The target is a polymerase beta nucleotidyltransferase domain-containing protein from Pseudomonadota.

Target sequence: MNPDVSAAHKLIRCSLPPEAAKLWLFGSRARGDARRWSDIDIAVEPLRRLPPGLLAELREMLAESSLLLDVDLVDLSAASPALRNVIKEEGIAWND

Starting nanobody, numbered sequentially along its chain: EVQLVESGGGLVQAGGSLRLSCVASGITLGNGPMAWYRQPPGNERDWVATIWGDKTLYADSVKGRFTVSRDNAKNTLYLQMNSLEPEDTATYYCWDQDHKIWGQGTLVTVSS

Predicted complex (target, then binder):
């Protein structure tokens, strides 16, 4: 697994435990057609109400980090039905 | 044996301050993600703050009042809690993401 993918996952999970949200890898890295420099696409599926502003803070921390790859962090509860379906069909759920 | 042990909780008046400590043993703390959580009586465990390297992240309810820090020489994570409110009453837990371990908790009670 790409080290930036693992690091992004750890940071998000540290602030967002499994009982609060399910996490999905989606996009090219989930389909298996990612390039070396492809973005990291992560979806958050809330299982309970998330702390207000948490995702915005996580996006900012990831953007200011030493990670080489850009992280796209999507709130699945606010996503379009089409995007929700794609993530559910093609995404890879983290089982942690 | 790997452990996290929290201490520093107690009874404090609203407006007061406490400093919580989380001492690690059996591991050496590095720059990996660690967090404080709290569980109010009768409620679910809520995220409070995260530290990762030199970066920190706070729940909106504690921003400006709480500060998370880590002293690797003492193998300890800290939570400085200022301007405490009765709503801060909870058992506070530290979490180490790399080792996936919880501490046993320290109770903080804030009286009005």
């Amino acid at each position: 697994m790409n080290p930036d993918v693992s690091a992004a996952h750890k940071l998000i999970r540290c602030s967002l435990p499994p009982e609060a949200a399910k996490l999905w890898l989606f996009g090219s890295r989930a389909r298996g057609d990612a390039r070396r420099w492809s973005d990291i696409d992560i979806a958050v599926e809330p299982l309970r109400r998330l702390p207000p502003g948490l995702l915005a803070e996580l996006r900012e921390m990831l953007a200011e980090s030493s990670l080489l790859l850009d992280v796209d962090l999507v709130d699945l509860s606010a996503a379009s039905p089409a995007l929700r379906n794609v993530i559910k069909e093609e995404g890879i759920a983290w089982n942690d | 044996e790997v452990q996290l042990v929290e201490s520093g909780g107690g009874l404090v008046q609203a407006g007061g301050s406490l400093r919580l400590s989380c001492v690690a043993s059996g591991i050496t703390l590095g720059n990996g993600p660690m967090a404080w959580y709290r569980q109010p009586p009768g409620n679910e465990r809520d995220w409070v703050a995260t530290i990762w390297g030199d970066k920190t992240l706070y729940a909106d309810s504690v921003k400006g009042r709480f500060t998370v820090s880590r002293d690797n020489a003492k193998n300890t994570l800290y939570l400085q809690m200022n301007s405490l409110e009765p709503e801060d009453t909870a058992t506070y837990y530290c979490w180490d993401q790399d080792h996936k371990i919880w501490g046993q908790g320290t109770l903080v009670t804030v009286s009005s």

All structures and binding outcomes here are computational predictions, and none has been measured.

Judged against the running best, at this point the starting design, p.Thr50Lys confers greatly diminished predicted binding. Thr50, in the binder's CDR2, rests against target Cys14 and hydrogen-bonds to target Ser15. With lysine there, the complex cannot be modelled reliably. A long, charged side chain probably does not fit where a short hydroxyl-bearing one meets the target so closely. Thr50 stays.

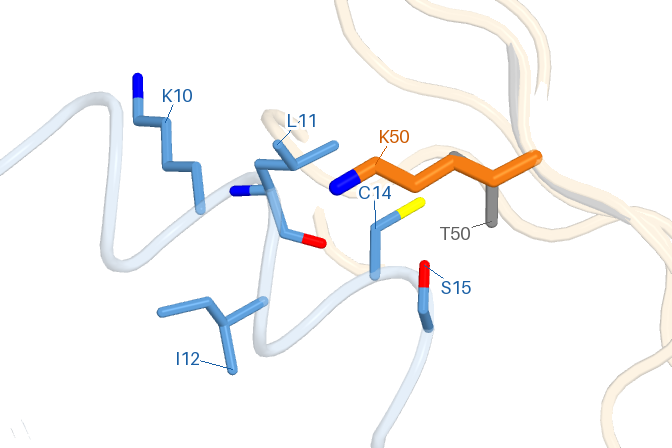
Close-up of p.Thr50Lys laid onto the earlier design's pose, with the old side chain gray, the new one orange and target residues, including Cys14 and Ser15, blue. Dashes in these pictures mark polar contacts in a single prediction; a bond that most other predictions lack is treated as absent in the text.

Set against the running best, the p.Asp98Lys variant is predicted to bind far more weakly. Asp98 in CDR3 forms a salt bridge with target Lys10, whereas the variant finds no convincing position on the target. Reversing the charge likely turns an attraction into a repulsion between two lysines, and the aspartate is kept.

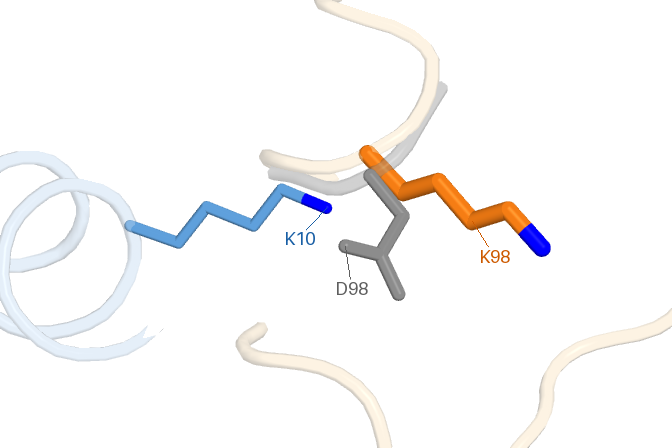
The p.Asp98Lys mutation, shown with target Lys10.

The p.Met34Gln change helps predicted binding. This CDR1 residue only grazes target Cys14, whether it is methionine or glutamine, so the contacts do not explain the gain. An indirect effect on the loop is possible. The mutation is carried forward in the new running best.

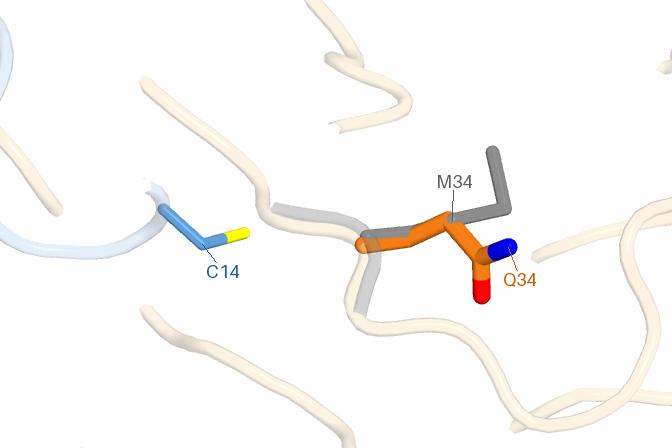
The p.Met34Gln mutation, shown with target Cys14.

The p.Gln97Ile variant is expected to bind the target much less tightly than the running best. Gln97 in CDR3 lies against target Lys10, Arg13 and Cys14 and hydrogen-bonds to the Cys14 backbone. Isoleucine still touches Arg13 and Cys14, but it loses Lys10 and has no polar group to make the bond. Binder Trp52 also parts from target Met61, Ser65 and Leu67, which suggests that the glutamine helps seat the whole binder. Gln97 is retained.

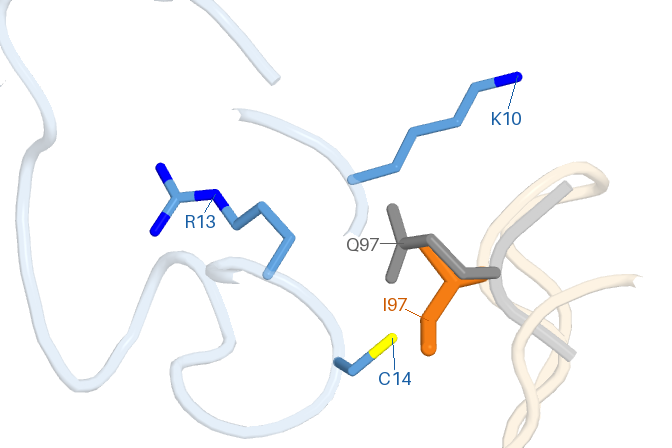
Close-up of p.Gln97Ile with target Lys10, Arg13 and Cys14.

Compared with the running best, p.Leu57Phe confers sharply reduced binding in the prediction. Leu57 in CDR2 nestles against Glu57, Leu58 and Met61 on a target helix, and phenylalanine keeps only Met61. New contacts appear, from binder Ala35, Tyr37 and Trp47 to target Cys14, the Leu16 backbone and Met61 respectively, but binder Trp52 loses target Met61, Ser65 and Leu67. The bulky ring seems to push the interface into a poorer arrangement, and the mutation is dropped.

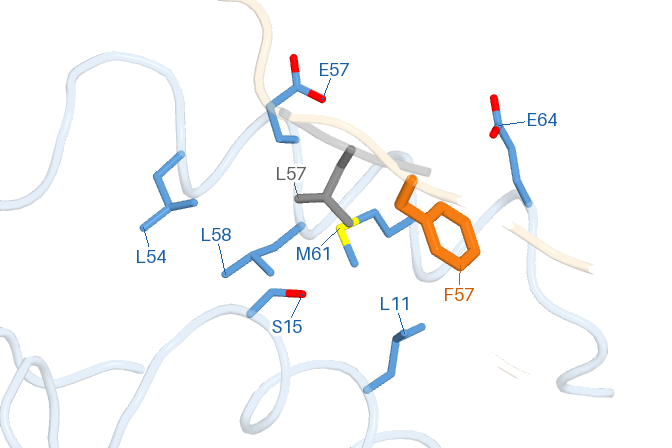
Close-up of p.Leu57Phe with target residues including Glu57, Leu58 and Met61.

Next, the p.Pro33Asn variant versus the running best: its computed binding is far weaker. Pro33 in CDR1 presses against target Lys10 and Cys14, and asparagine yields no dependable model of the complex. Proline offers a compact nonpolar ring and a restrained backbone, and the polar, more flexible asparagine probably replaces neither. Pro33 remains.

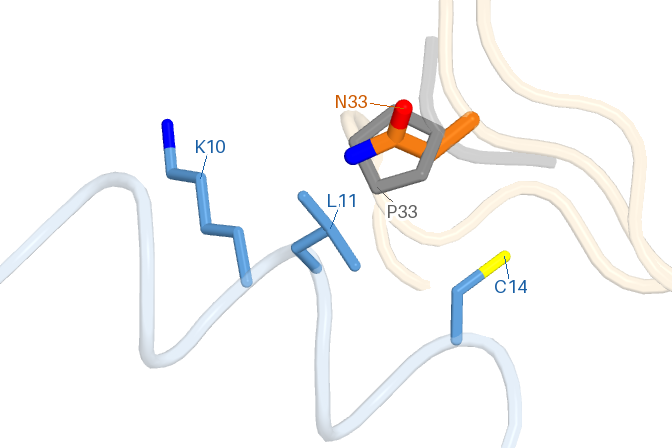
The p.Pro33Asn mutation beside target Lys10, Leu11 and Cys14.

The p.Ala35Leu change badly hurts predicted binding. Ala35 in CDR1 makes only a glancing contact with target Cys14, and with leucine the binder cannot be placed with confidence. A light contact need not mean spare room: the methyl group may already fill the space available. The alanine is kept.

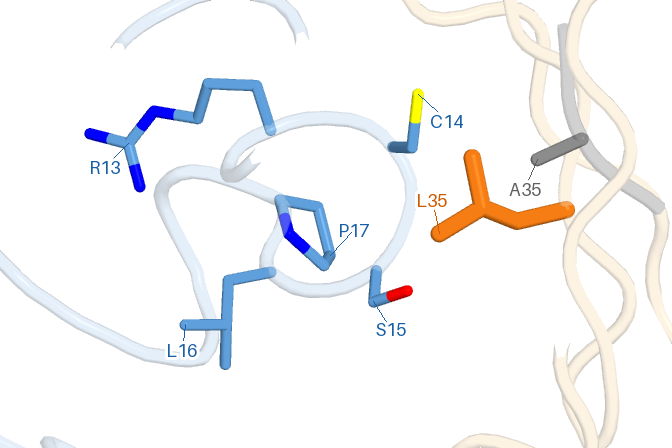
Close-up of p.Ala35Leu with the target stretch from Arg13 to Pro17.

The p.Leu57Ile variant is expected to bind the target more tightly than the running best. Isoleucine preserves the CDR2 contacts with target Glu57, Leu58 and Met61, while binder Pro33 gains one with target Leu11. The two side chains share their size and hydrophobicity, but isoleucine branches closer to the backbone, a shape that may let the surfaces settle together more snugly. Ile57 joins Gln34 in the running best.

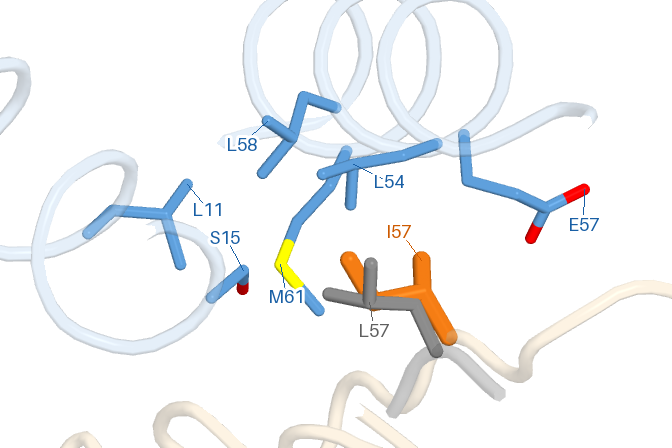
The p.Leu57Ile mutation with target residues including Leu11, Glu57, Leu58 and Met61.

Judged against the running best, p.Trp95Leu confers much poorer modelled binding. Trp95 in CDR3 lies against target Cys14, and the leucine variant has no trustworthy bound structure. Hydrophobicity alone appears insufficient here. The broad indole ring may be needed to cover the cysteine or to brace neighbouring binder residues. Trp95 stays.

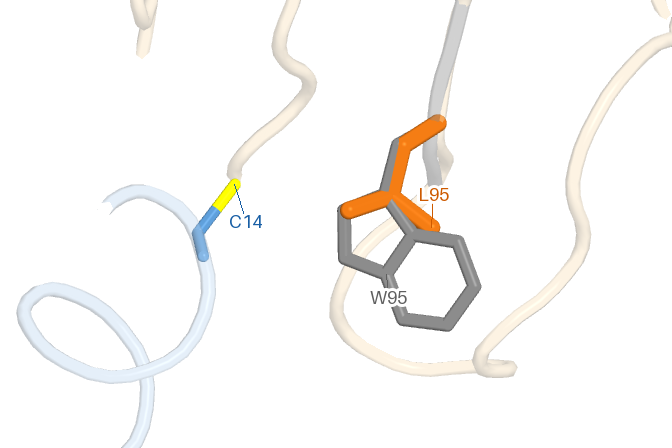
The p.Trp95Leu variant laid onto the earlier design's pose, with target Cys14.

The p.Thr56Asn variant and the running best are predicted to bind about equally well. At this CDR2 position, threonine and asparagine both merely brush target Met61. Exchanging small polar residues at so marginal a contact plausibly matters little, and the mutation is not carried forward.

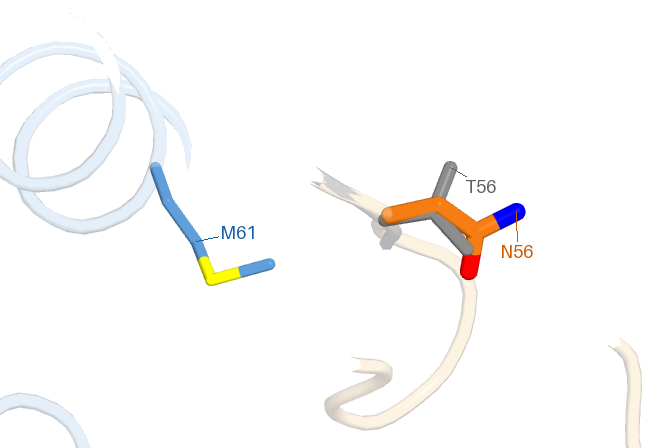
Close-up of p.Thr56Asn with target Met61.

The p.Lys100Arg change is roughly neutral for predicted binding. Neither side chain makes a lasting contact with the target from this CDR3 position. Both are also positively charged, so the surface that the target meets probably changes very little. The running best keeps Lys100.

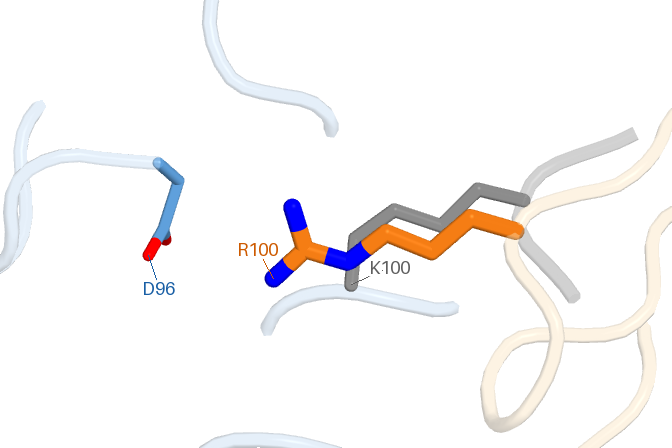
The p.Lys100Arg mutation, shown with target Asp96.

The p.Ile51Tyr variant is computed to bind the target more tightly than the running best. Position 51 in CDR2 has no persistent target contact before or after, and binder Lys55 even loses its packing against target Met61. The contacts therefore leave the gain unexplained, although tyrosine might adjust how its neighbours Thr50 and Trp52 are presented. Tyr51 is carried forward with Gln34 and Ile57.

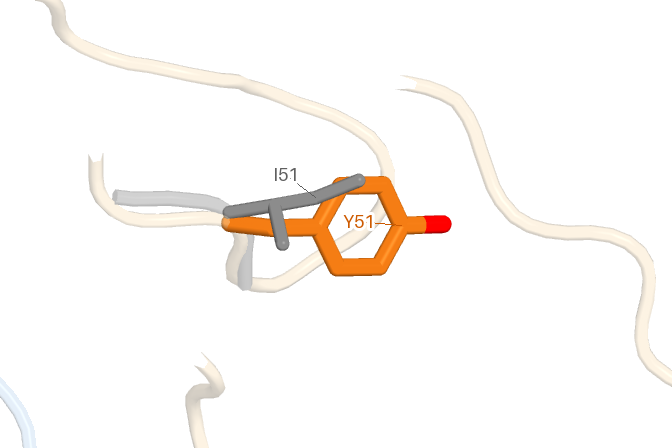
Close-up of p.Ile51Tyr, with no target residue near enough to be drawn.

Relative to the running best, p.Pro33Ala confers greatly diminished predicted binding. Pro33 now touches target Lys10, Leu11 and Cys14, whereas alanine reaches only Cys14. A new contact between binder Lys55 and target Glu64 evidently does not compensate. Since nonpolar alanine fares poorly just as polar asparagine does, the position seems to depend on proline's shape or rigidity. The proline is retained.

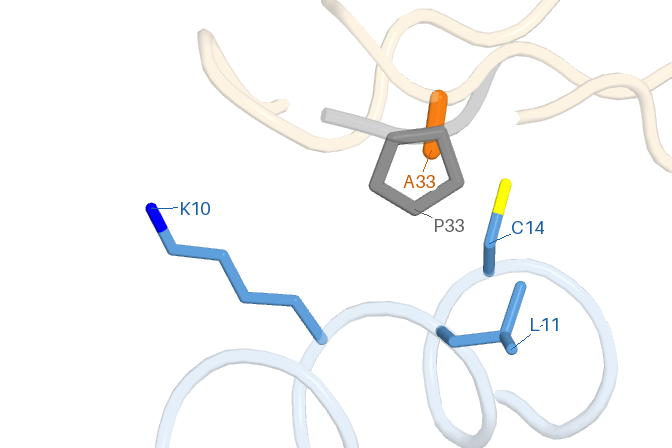
Close-up of p.Pro33Ala with target Lys10, Leu11 and Cys14.

Now the p.Pro33Arg variant versus the running best: its predicted binding is far weaker. Where proline fits against target Lys10, Leu11 and Cys14, arginine gives no reliable bound arrangement. Loss of the ring is the likely cause common to all three replacements, and arginine may add crowding and a positive charge near target Lys10. The running best is unchanged.

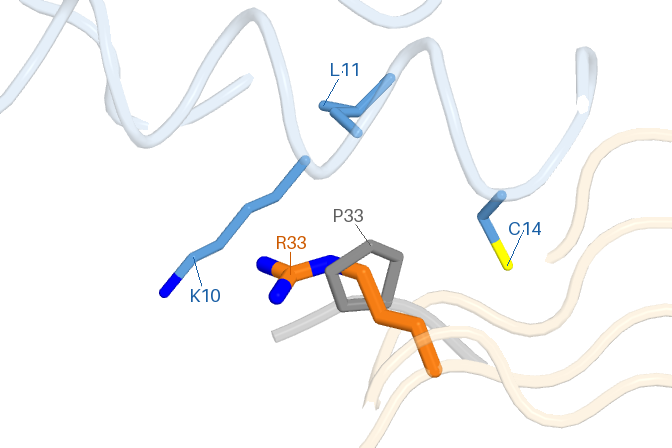
The p.Pro33Arg mutation beside target Lys10, Leu11 and Cys14.

The p.Ile57Gly change severely hurts modelled binding. Isoleucine's packing against target Glu57, Leu58 and Met61 dwindles to faint contact with Glu57 and Met61. Elsewhere, binder Pro33 loses target Leu11, binder Trp47 trades target Pro51 for Glu57, and binder Trp52 trades target Met61 for Ala7 and Lys10. Removing the side chain probably leaves a gap and loosens CDR2, letting the binder slip. Ile57 stays.

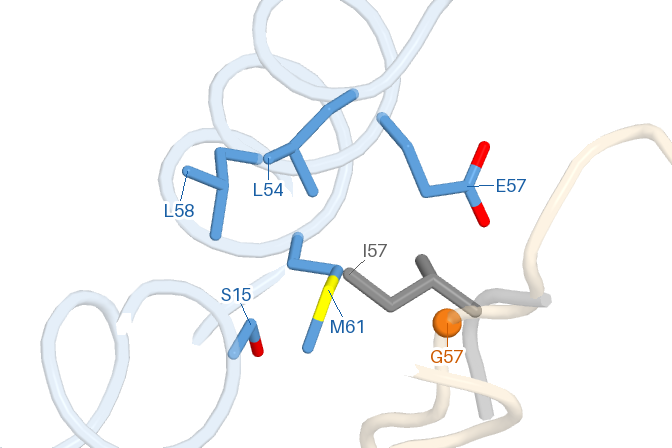
Close-up of p.Ile57Gly with target Ser15, Leu54, Glu57, Leu58 and Met61.

The p.Ile57Phe variant is expected to bind the target much less tightly than the running best. Isoleucine sits against target Glu57, Leu58 and Met61, but this time phenylalanine leaves the binder's placement uncertain. Together with the glycine and earlier phenylalanine results, this suggests a site sized for a medium aliphatic side chain. The mutation is discarded.

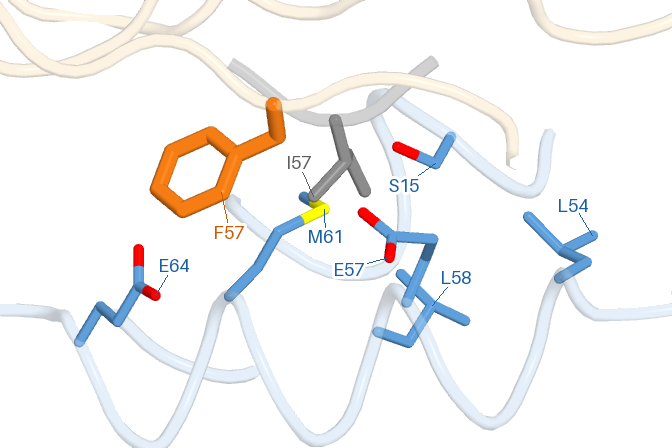
The p.Ile57Phe mutation with target residues including Glu57, Leu58 and Met61.

Judged against the running best, p.Tyr58Pro confers a large loss of predicted binding. Tyr58 in CDR2 scarcely meets target Glu57, yet the proline variant gives no credible complex. So slight a contact hardly accounts for the result. More likely, proline, which lacks a backbone amide hydrogen and restricts the chain's angles, distorts the strand carrying binder Ile57. Tyr58 is kept.

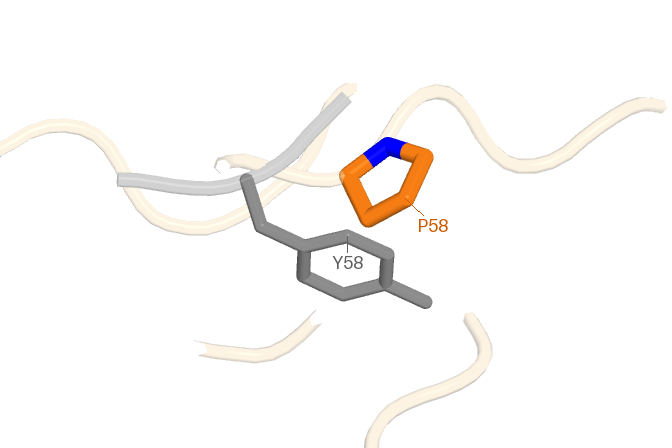
Close-up of p.Tyr58Pro, with no target residue near enough to be drawn.

Set beside the running best, the p.Ala35Lys variant is computed to bind far more weakly. Alanine lightly touches target Cys14, and lysine, like leucine before it, produces no well-defined binding position. One replacement is charged and the other hydrophobic, so their extra bulk is the likeliest shared cause. Ala35 remains.

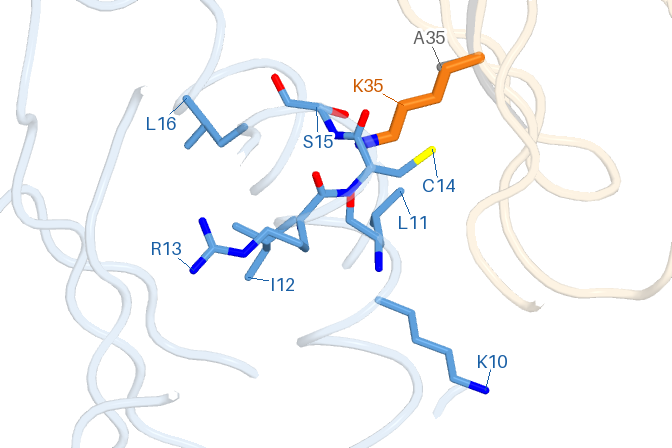
The p.Ala35Lys variant laid onto the earlier design's pose, with the target stretch from Lys10 to Leu16.

The best design overall is p.Met34Gln + p.Ile51Tyr + p.Leu57Ile. It is predicted to bind far better than the starting nanobody, and its interface is modelled with confidence.

Final sequence: EVQLVESGGGLVQAGGSLRLSCVASGITLGNGPQAWYRQPPGNERDWVATYWGDKTIYADSVKGRFTVSRDNAKNTLYLQMNSLEPEDTATYYCWDQDHKIWGQGTLVTVSS

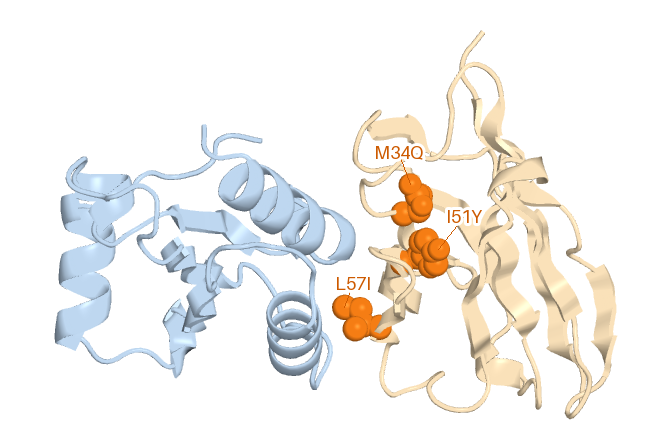
The whole final complex, with the target pale blue, the binder pale orange and the side chains from p.Met34Gln + p.Ile51Tyr + p.Leu57Ile as orange spheres.

The predictions favor a binder that closely surrounds target Cys14 and its helix. Binder Pro33 supplies a compact ring against target Lys10, Leu11 and Cys14, and binder Trp95 adds a large aromatic surface at Cys14. Polar groups complete the fit: binder Tyr37 and Gln97 hydrogen-bond to the Cys14 backbone, the short Thr50 bonds to target Ser15, and the acidic Asp98 pairs with target Lys10.

Against target Glu57, Leu58 and Met61, the predictions favor a medium, branched hydrophobic residue at binder position 57, with isoleucine ahead of leucine. Two binder tryptophans extend this patch, Trp47 meeting target Ser15, Pro51 and Leu54, and Trp52 meeting target Leu11, Met61, Ser65 and Leu67. Binder Glu44 and Lys63 form salt bridges with target Arg48 and Glu57 respectively, and binder Lys55 hydrogen-bonds to the backbone of target Glu64. No variant alters these five binder residues or Tyr37, so their value is inferred from the modelled structure alone. Binder Gln34 and Tyr51 are favored despite little or no direct contact, while the conservative exchanges at positions 56 and 100 make little difference.

The predictions weigh against enlarging binder Ala35, placing lysine at 50 or 98, putting phenylalanine or glycine at 57, and introducing proline at 58. They likewise disfavor giving up the ring of Pro33, the indole of Trp95 or the hydrogen-bonding amide of Gln97.